Q: The target is a GNAT family acetyltransferase from Streptomycetaceae.

Target sequence: MTLDPLTAAPDDALLAEITGVYASNPDFHRISGDFPDPHDVRPEQVAASLNAELVQPTAEFLLAREDGVLVGVAATLGEHPDPIDPYPWLGLLLVHGDHRRQGHGRRIVALVEERFRAAGRDGLRLAVLDGNTAALAFWRAQGYRVIDHRPDRQQFRPCSVFHKEL

Starting binder: MKELEKKLGGEVYLKKEIVGKTKKGKKKKVKYTLTNYFRDKDGNEYSIEVSSIMEEGDTYEELELIFKLKKKLKEFAKKNNIKIN

Modelled complex:
């Protein structure tokens, strides 16, 4: 598996690939609320979502490929907006719906961790909605521990903040 | 030696200025400007800016400008011996 950042605006073919990963995850979009119809995710909506994510200067969008196939994406933030939080954050992890339950999520997380470890970062953080039992279990299995409980910033739903030492 | 703040994230400001219409006359042309501000530990301010003229609402051209900002941030960090995360 390779994990590579977007370094330029995607062309039509790459945007279609990324849109395929997004469109295969309707349950995630229902929870996030970022798309008006979680079952009709279109390329122009994905481009707008990338704009909103990537305008943060330390934000990156990472492409996970296995045998040339885009199997997942991750969005990372190198500098959290709270000045007392010195850690990078994982803001998004999507595995293509046709490639789930093949260990790709675990492999993408390991590559993100190594990317931050190689950059000299001491830990990695993320938030999970308390009602998302499967995601809570997944992150615990990756060695993350809950360090805080905060509402999400948009809908004020209860979240667990996960942390892992790198 | 003075160091910039660890956090190159800073604050990003968006500015759109109407500068005309397309040749077809159907949409506004805008100058879209992204400015990222930083401060060092001594309070000195720095900024990195990119801009482009595009049709209003062109999400692809906006995304290209964001990547231009990111490239300029990397060049700035390299010039000033700052690690980017």
């Amino acid at each position: 598996m390779t994990l590579d950042p977007l370094t330029a605006a995607p062309d039509d073919a790459l945007l279609a690939e990324i849109t395929g990963v997004y469109a295969s995850n309707p349950d995630f979009h229902r929870i996030s609320g970022d798309f008006p119809d979680p079952h009709d995710v279109r390329p122009e909506q994905v481009a707008a979502s990338l704009n909103a994510e990537l305008v943060q200067p330390t934000a990156e969008f990472l492409l996970a490929r296995e045998d040339g196939v885009l199997v997942g994406v991750a969005a990372t933030l190198g500098e959290h907006p709270d000045p007392i939080d010195p850690y990078p954050w994982l803001g998004l992890l999507l595995v293509h719906g046709d490639h789930r339950r093949q260990g790709h999520g675990r492999r993408i997380v390991a590559l993100v961790e190594e990317r931050f470890r190689a950059a000299g970062r001491d830990g990695l953080r993320l938030a999970v909605l308390d009602g998302n039992t499967a995601a809570l279990a997944f992150w615990r299995a990756q060695g993350y521990r809950v360090i805080d409980h905060r509402p999400d910033r948009q809908q004020f739903r209860p979240c667990s903040v996960f942390h892992k030492e790198l | 030696m003075k160091e910039l703040e660890k956090k190159l994230g800073g604050e990003v400001y968006l500015k759109k200025e109407i500068v005309g219409k397309t040749k077809k006359g159907k949409k506004k042309k805008v100058k879209y400007t992204l400015t990222n501000y930083f401060r060092d530990k001594d309070g000195n301010e720095y900024s990195i800016e990119v801009s482009s003229i595009m049709e209003e609402g062109d999400t692809y051209e906006e995304l290209e400008l964001i990547f231009k900002l990111k490239k300029k941030l990397k060049e700035f960090a390299k010039k000033n011996n700052i690690k980017i995360n």

All structures and binding effects here are computed, not measured.

Does L63N/F67I reduce the binder's affinity for the target?

A: Yes, predicted affinity falls sharply. In the parent, the binder's helix sets Leu63 against target Ala9, Pro10 and Leu50, and Phe67 against Leu6 through Ala9 and Leu54. The variant has no reliable placement, perhaps because polar Asn and smaller Ile cover this mostly nonpolar patch poorly.

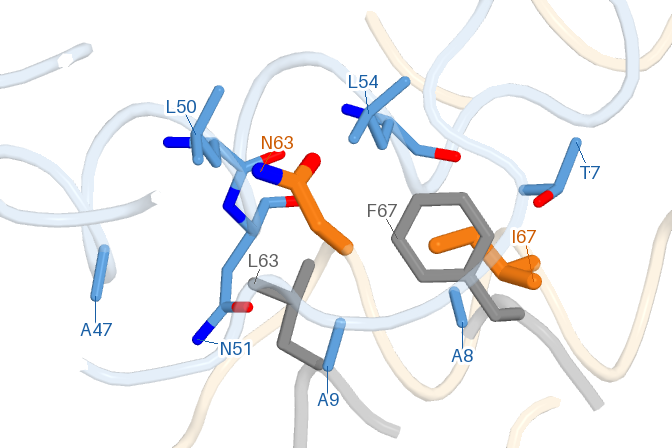
L63N/F67I overlaid on the parent's pose near target Ala9, Leu50 and Leu54, with old side chains gray, new ones orange and target residues blue. Here and below, any dashes link polar atoms that lie close in one sampled model; the text counts only contacts that most of the models share.

Q: L14W/F67N: good idea or bad idea for binding?

A: Bad idea; predicted binding drops steeply. Binder Leu14, on a strand, only grazes target Val55, so losing the Phe67 ring is the likelier cause, though no dependable pose emerges to confirm it.

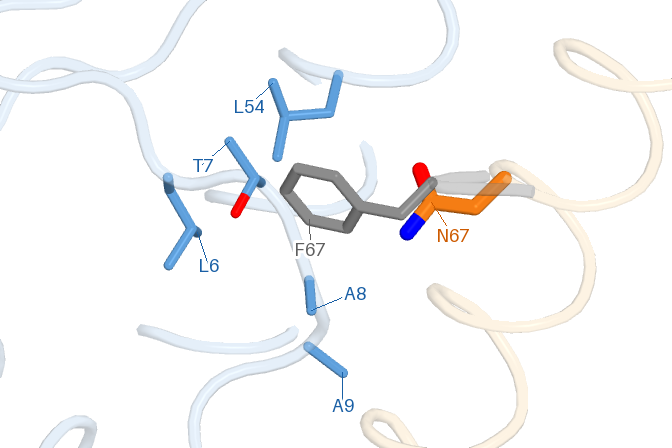
F67N beside target Leu6, Ala9 and Leu54.

Q: Does binding get worse or better with K7E/L34E/L63K/F67M?

A: Much worse, most likely, and the pose is uncertain. Charges replace binder Leu63 and Leu34, both near nonpolar target residues. The Phe67 ring also goes, as does Lys7, which hydrogen-bonds to the target backbone at His80 and Asp82. Any of these could matter.

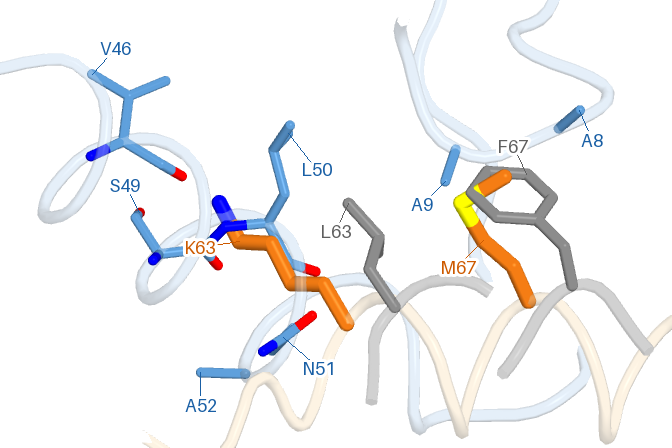
F67M/L63K overlaid on the parent's pose near target Ala9, Leu50 and Asn51.

Q: Does K7R/N36E/Y60W/F67L reduce affinity?

A: Yes, predicted affinity plunges, with no convincing pose. In the parent, binder Asn36 touches target Pro57 and Tyr60 has no steady partner. Leu may be too small to replace Phe67, but the other changes cloud that inference.

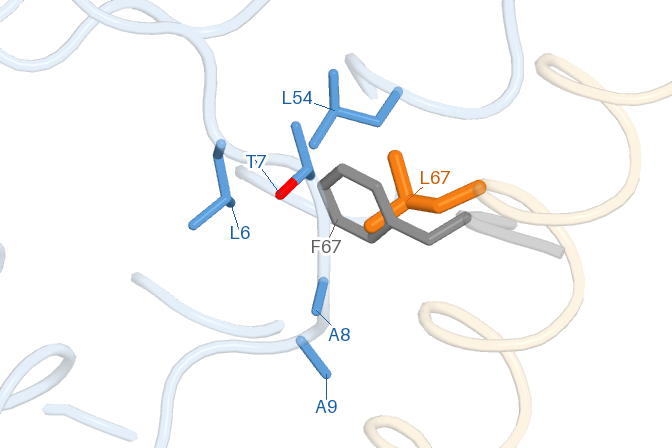
F67L beside target Leu6, Ala9 and Leu54.

Q: Is L34I/T59V/E62D/L73K a good or bad idea?

A: Bad; predicted binding drops, and placement becomes uncertain. The parent's Thr59 rests on target Ala48 and its Leu73 on Pro57, while Leu34 and Glu62 are marginal. Lys may suit the proline ring poorly, but no change is isolated.

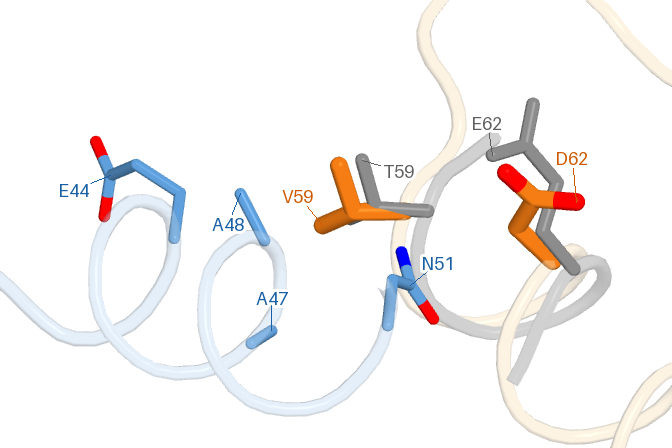
T59V/E62D near target Ala47, Ala48 and Asn51.

Q: Is binding worse or better with E62M?

A: Better, most likely. Binder Glu62 hardly reaches target Asn51, whereas Met lies against it, and binder Leu8 gains contact with target Val55. An uncharged, flexible side chain probably settles more easily at this edge of the helix. This becomes the parent.

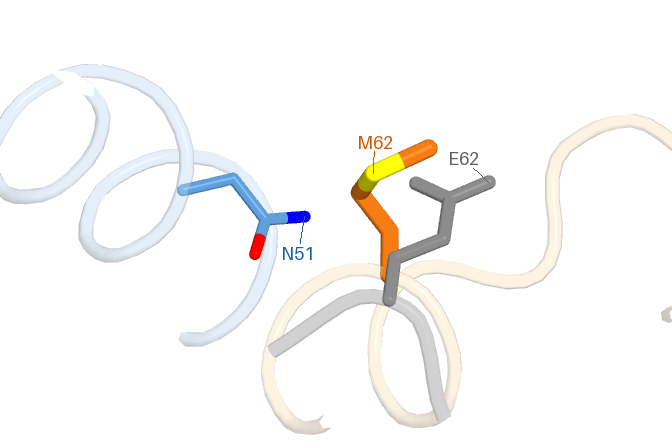
E62M beside target Asn51.

Q: Does L73P reduce affinity?

A: Yes, predicted affinity falls a long way, and no trustworthy pose remains. Binder Leu73 sits against target Pro57. Proline removes that side chain and lacks a backbone NH, so it probably disrupts the helix too.

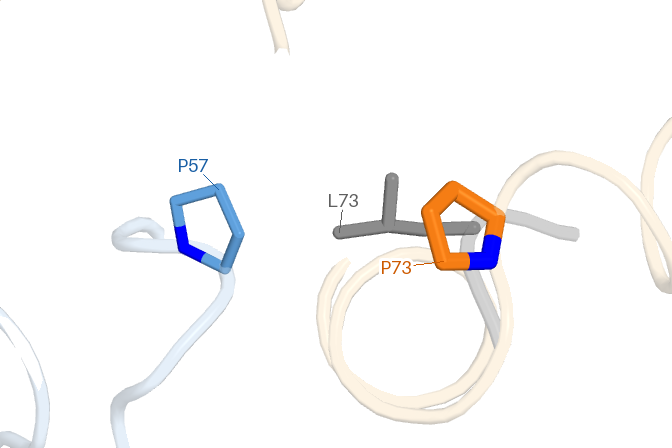
L73P overlaid on the parent's pose beside target Pro57.

Q: Y32R/S51E/M62L/L63F: good idea or bad?

A: Neither, really. Predicted binding holds steady, so the parent stays. Binder Leu62 keeps the contact with target Asn51. Phe63 adds target Ala47 and Leu54, but the backbone hydrogen bond from position 63 to Asn51 disappears, and Phe67 loses Ala9. Gains and losses may cancel. Binder positions 32 and 51 stay outside the interface.

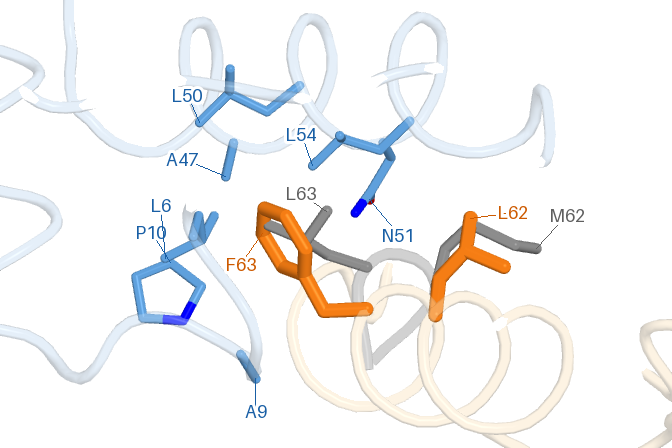
L63F/M62L among target Ala9, Pro10, Leu50 and Asn51.

Q: Does T59L/M62S/K70R/N85R make binding worse or better?

A: Much worse, by prediction. Binder Arg70 keeps Lys70's hydrogen bonds to the target backbone and adds a salt bridge to target Glu60, but the pose shifts. Ser62 scarcely reaches target Asn51, Leu59 loses its backbone hydrogen bond to that residue, and terminal Arg85 makes only glancing contacts. A new salt bridge need not offset a poorer fit elsewhere.

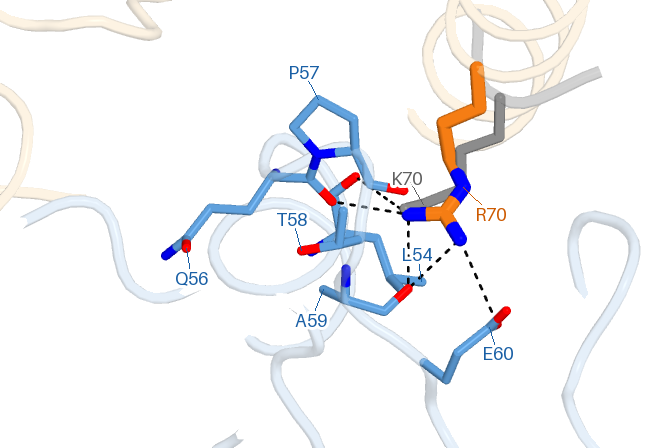
K70R near target Leu54, Gln56, Pro57 and Glu60.

Q: Does I66Y/F67M reduce affinity?

A: Yes, predicted affinity drops heavily, without a credible pose. Binder Ile66 fits against target Asn51, Leu54 and Val55, where Tyr may be too bulky. Met67 also lacks Phe's broad, flat face.

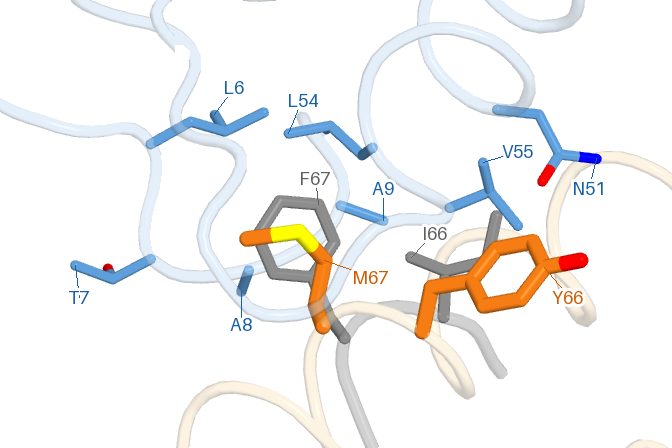
F67M/I66Y near target Ala9, Asn51, Leu54 and Val55.

Q: Is E64Y good or bad for binding?

A: Neither; predicted binding is about level, and the parent stays. On the binder's helix, Tyr64 touches target Ala9 just as Glu did. Binder Thr59 gains a hydrogen bond to the target's Glu44 backbone while Leu63 loses Ala9, apparently an even trade.

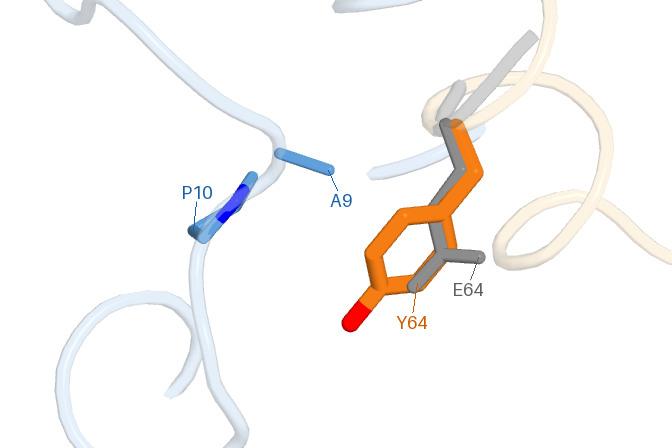
E64Y beside target Ala9 and Pro10.

Q: Is binding worse or better with N36Y/T59S?

A: Better, most likely, and both changes carry forward. On a binder strand, Tyr36 leans on target Pro57, which Asn only brushes in the parent. Ser59 keeps Thr's contacts with target Ala47, Ala48 and Asn51. Aromatic rings pair well with proline, so Tyr is the plausible contributor, though it is not tested alone.

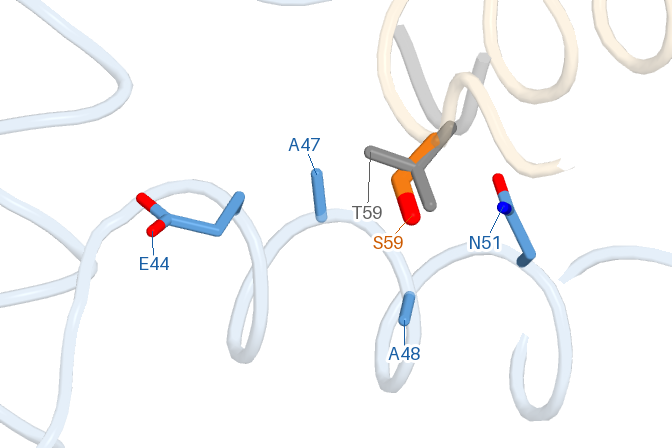
T59S near target Ala47, Ala48 and Asn51.

Q: Does E5I/G10P/K16A/E61K reduce affinity?

A: No, predicted affinity increases, making this the parent. Only position 10, in a binder loop, touches the target: Pro nestles against Pro81, which Gly merely skims. Binder Leu8 and Tyr36 gain hydrogen bonds to target Gln56 and Val55, and Leu34 meets Val55. Proline may stiffen the loop helpfully, but the other changes could contribute.

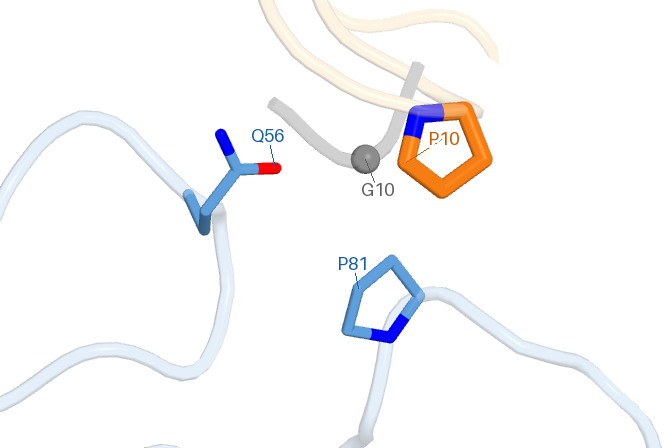
G10P beside target Gln56 and Pro81.

Q: P10G/M62E: good idea or bad?

A: Bad; predicted binding drops sharply. Restoring these starting residues loosens the contact with target Pro81, and binder Leu34 and Tyr36 lose their hold on target Val55. Binder Glu62 does hydrogen-bond to target Asn51, but that appears insufficient.

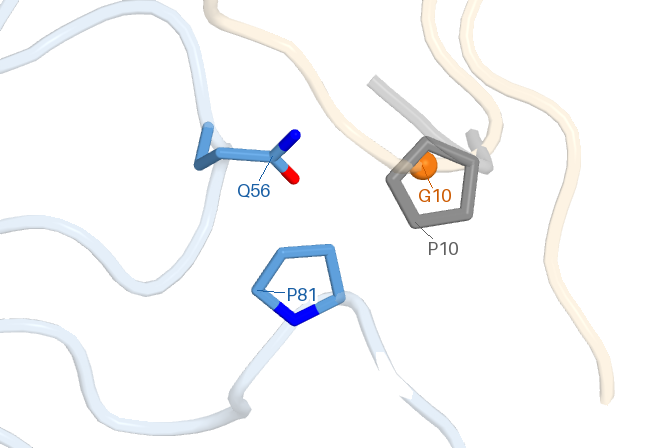
P10G beside target Gln56 and Pro81.

Q: Does binding get worse or better with K70E?

A: Far worse, most likely. From the binder's helix, Lys70 hydrogen-bonds to the backbone of target Leu54, Gln56, Pro57 and Ala59. Glu makes no lasting contact, and binder Leu34 and Tyr36 slip from target Val55. Lysine's ammonium group can donate to backbone carbonyls and a carboxylate cannot, which probably explains the loss.

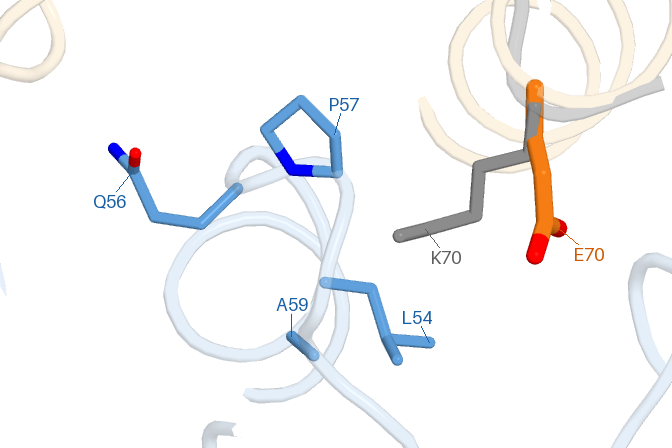
K70E near target Leu54, Gln56, Pro57 and Ala59.

Q: Does E11A reduce affinity?

A: No, predicted affinity seems steady, and the parent stays. In the binder's loop, Ala11 sits closer against target Pro57 than Glu does, but Pro10 loses target Pro81, and Leu8 and Val12 lose Gln56. The loop seems to exchange contacts without net benefit.

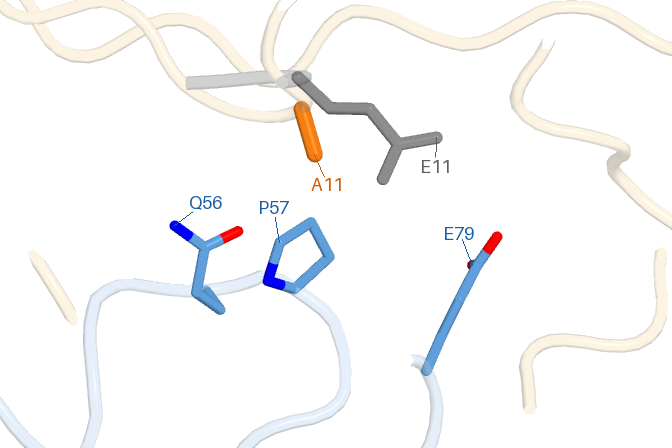
E11A near target Gln56, Pro57 and Glu79.

Q: Is G9Y/L73V a good or bad idea?

A: Bad; predicted binding drops. Unlike Gly, binder Tyr9 reaches target Pro57 and Pro81 and hydrogen-bonds to the Glu79 backbone. However, Val73 loses target Pro57, and the hydrogen bonds from binder Leu8 and Tyr36 vanish. Either a crowded strand or the shorter helix side chain could be responsible.

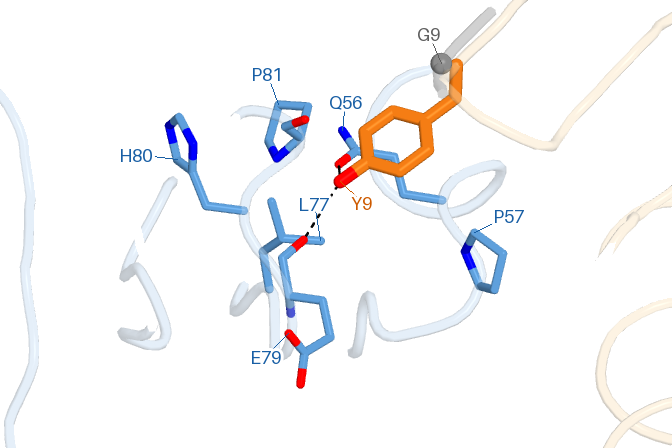
G9Y near target Gln56, Pro57, Glu79 and Pro81.

Q: Which design is best overall?

A: The one carrying E5I/G10P/K16A/N36Y/T59S/E61K/E62M. It is predicted to bind far better than the start, with a confidently modelled interface.

Its sequence: MKELIKKLGPEVYLKAEIVGKTKKGKKKKVKYTLTYYFRDKDGNEYSIEVSSIMEEGDSYKMLELIFKLKKKLKEFAKKNNIKIN

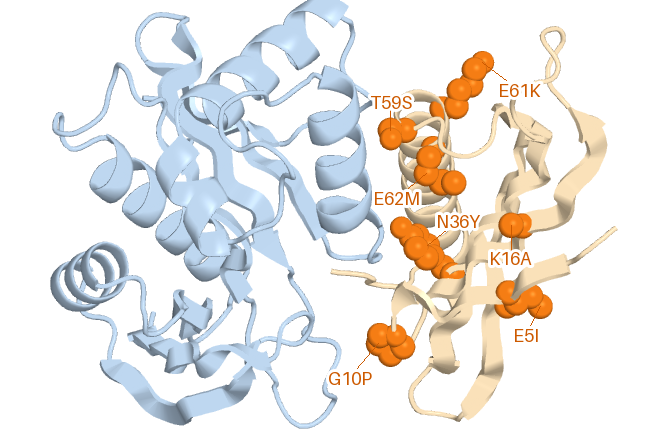
The final complex, with the target pale blue, the binder pale orange and side chains that differ from the start as orange spheres.

Q: What does this target want from a binder?

A: The predictions favor a helix with a hydrophobic face. Binder Phe67, Ile66 and Leu63, where Phe also seems tolerated, cover the patch around target Ala9, Leu50, Leu54 and Val55. Every variant lacking Phe67 fares far worse, although it never changes alone. Lys70 supplies a positive hydrogen-bond donor to the target backbone from Leu54 to Ala59, and Leu73 meets Pro57.

Around that core, they favor binder Met62, or perhaps Leu, against target Asn51, a small Ser or Thr at 59, Tyr36 against target Pro57, and Pro10 against target Pro81. Binder positions 11 and 64 appear more forgiving.

They argue against an acid at binder position 62 or 70, proline at 73, and polar or smaller replacements on the hydrophobic face. An added hydrogen bond or salt bridge is no assurance of better predicted binding when existing contacts are lost.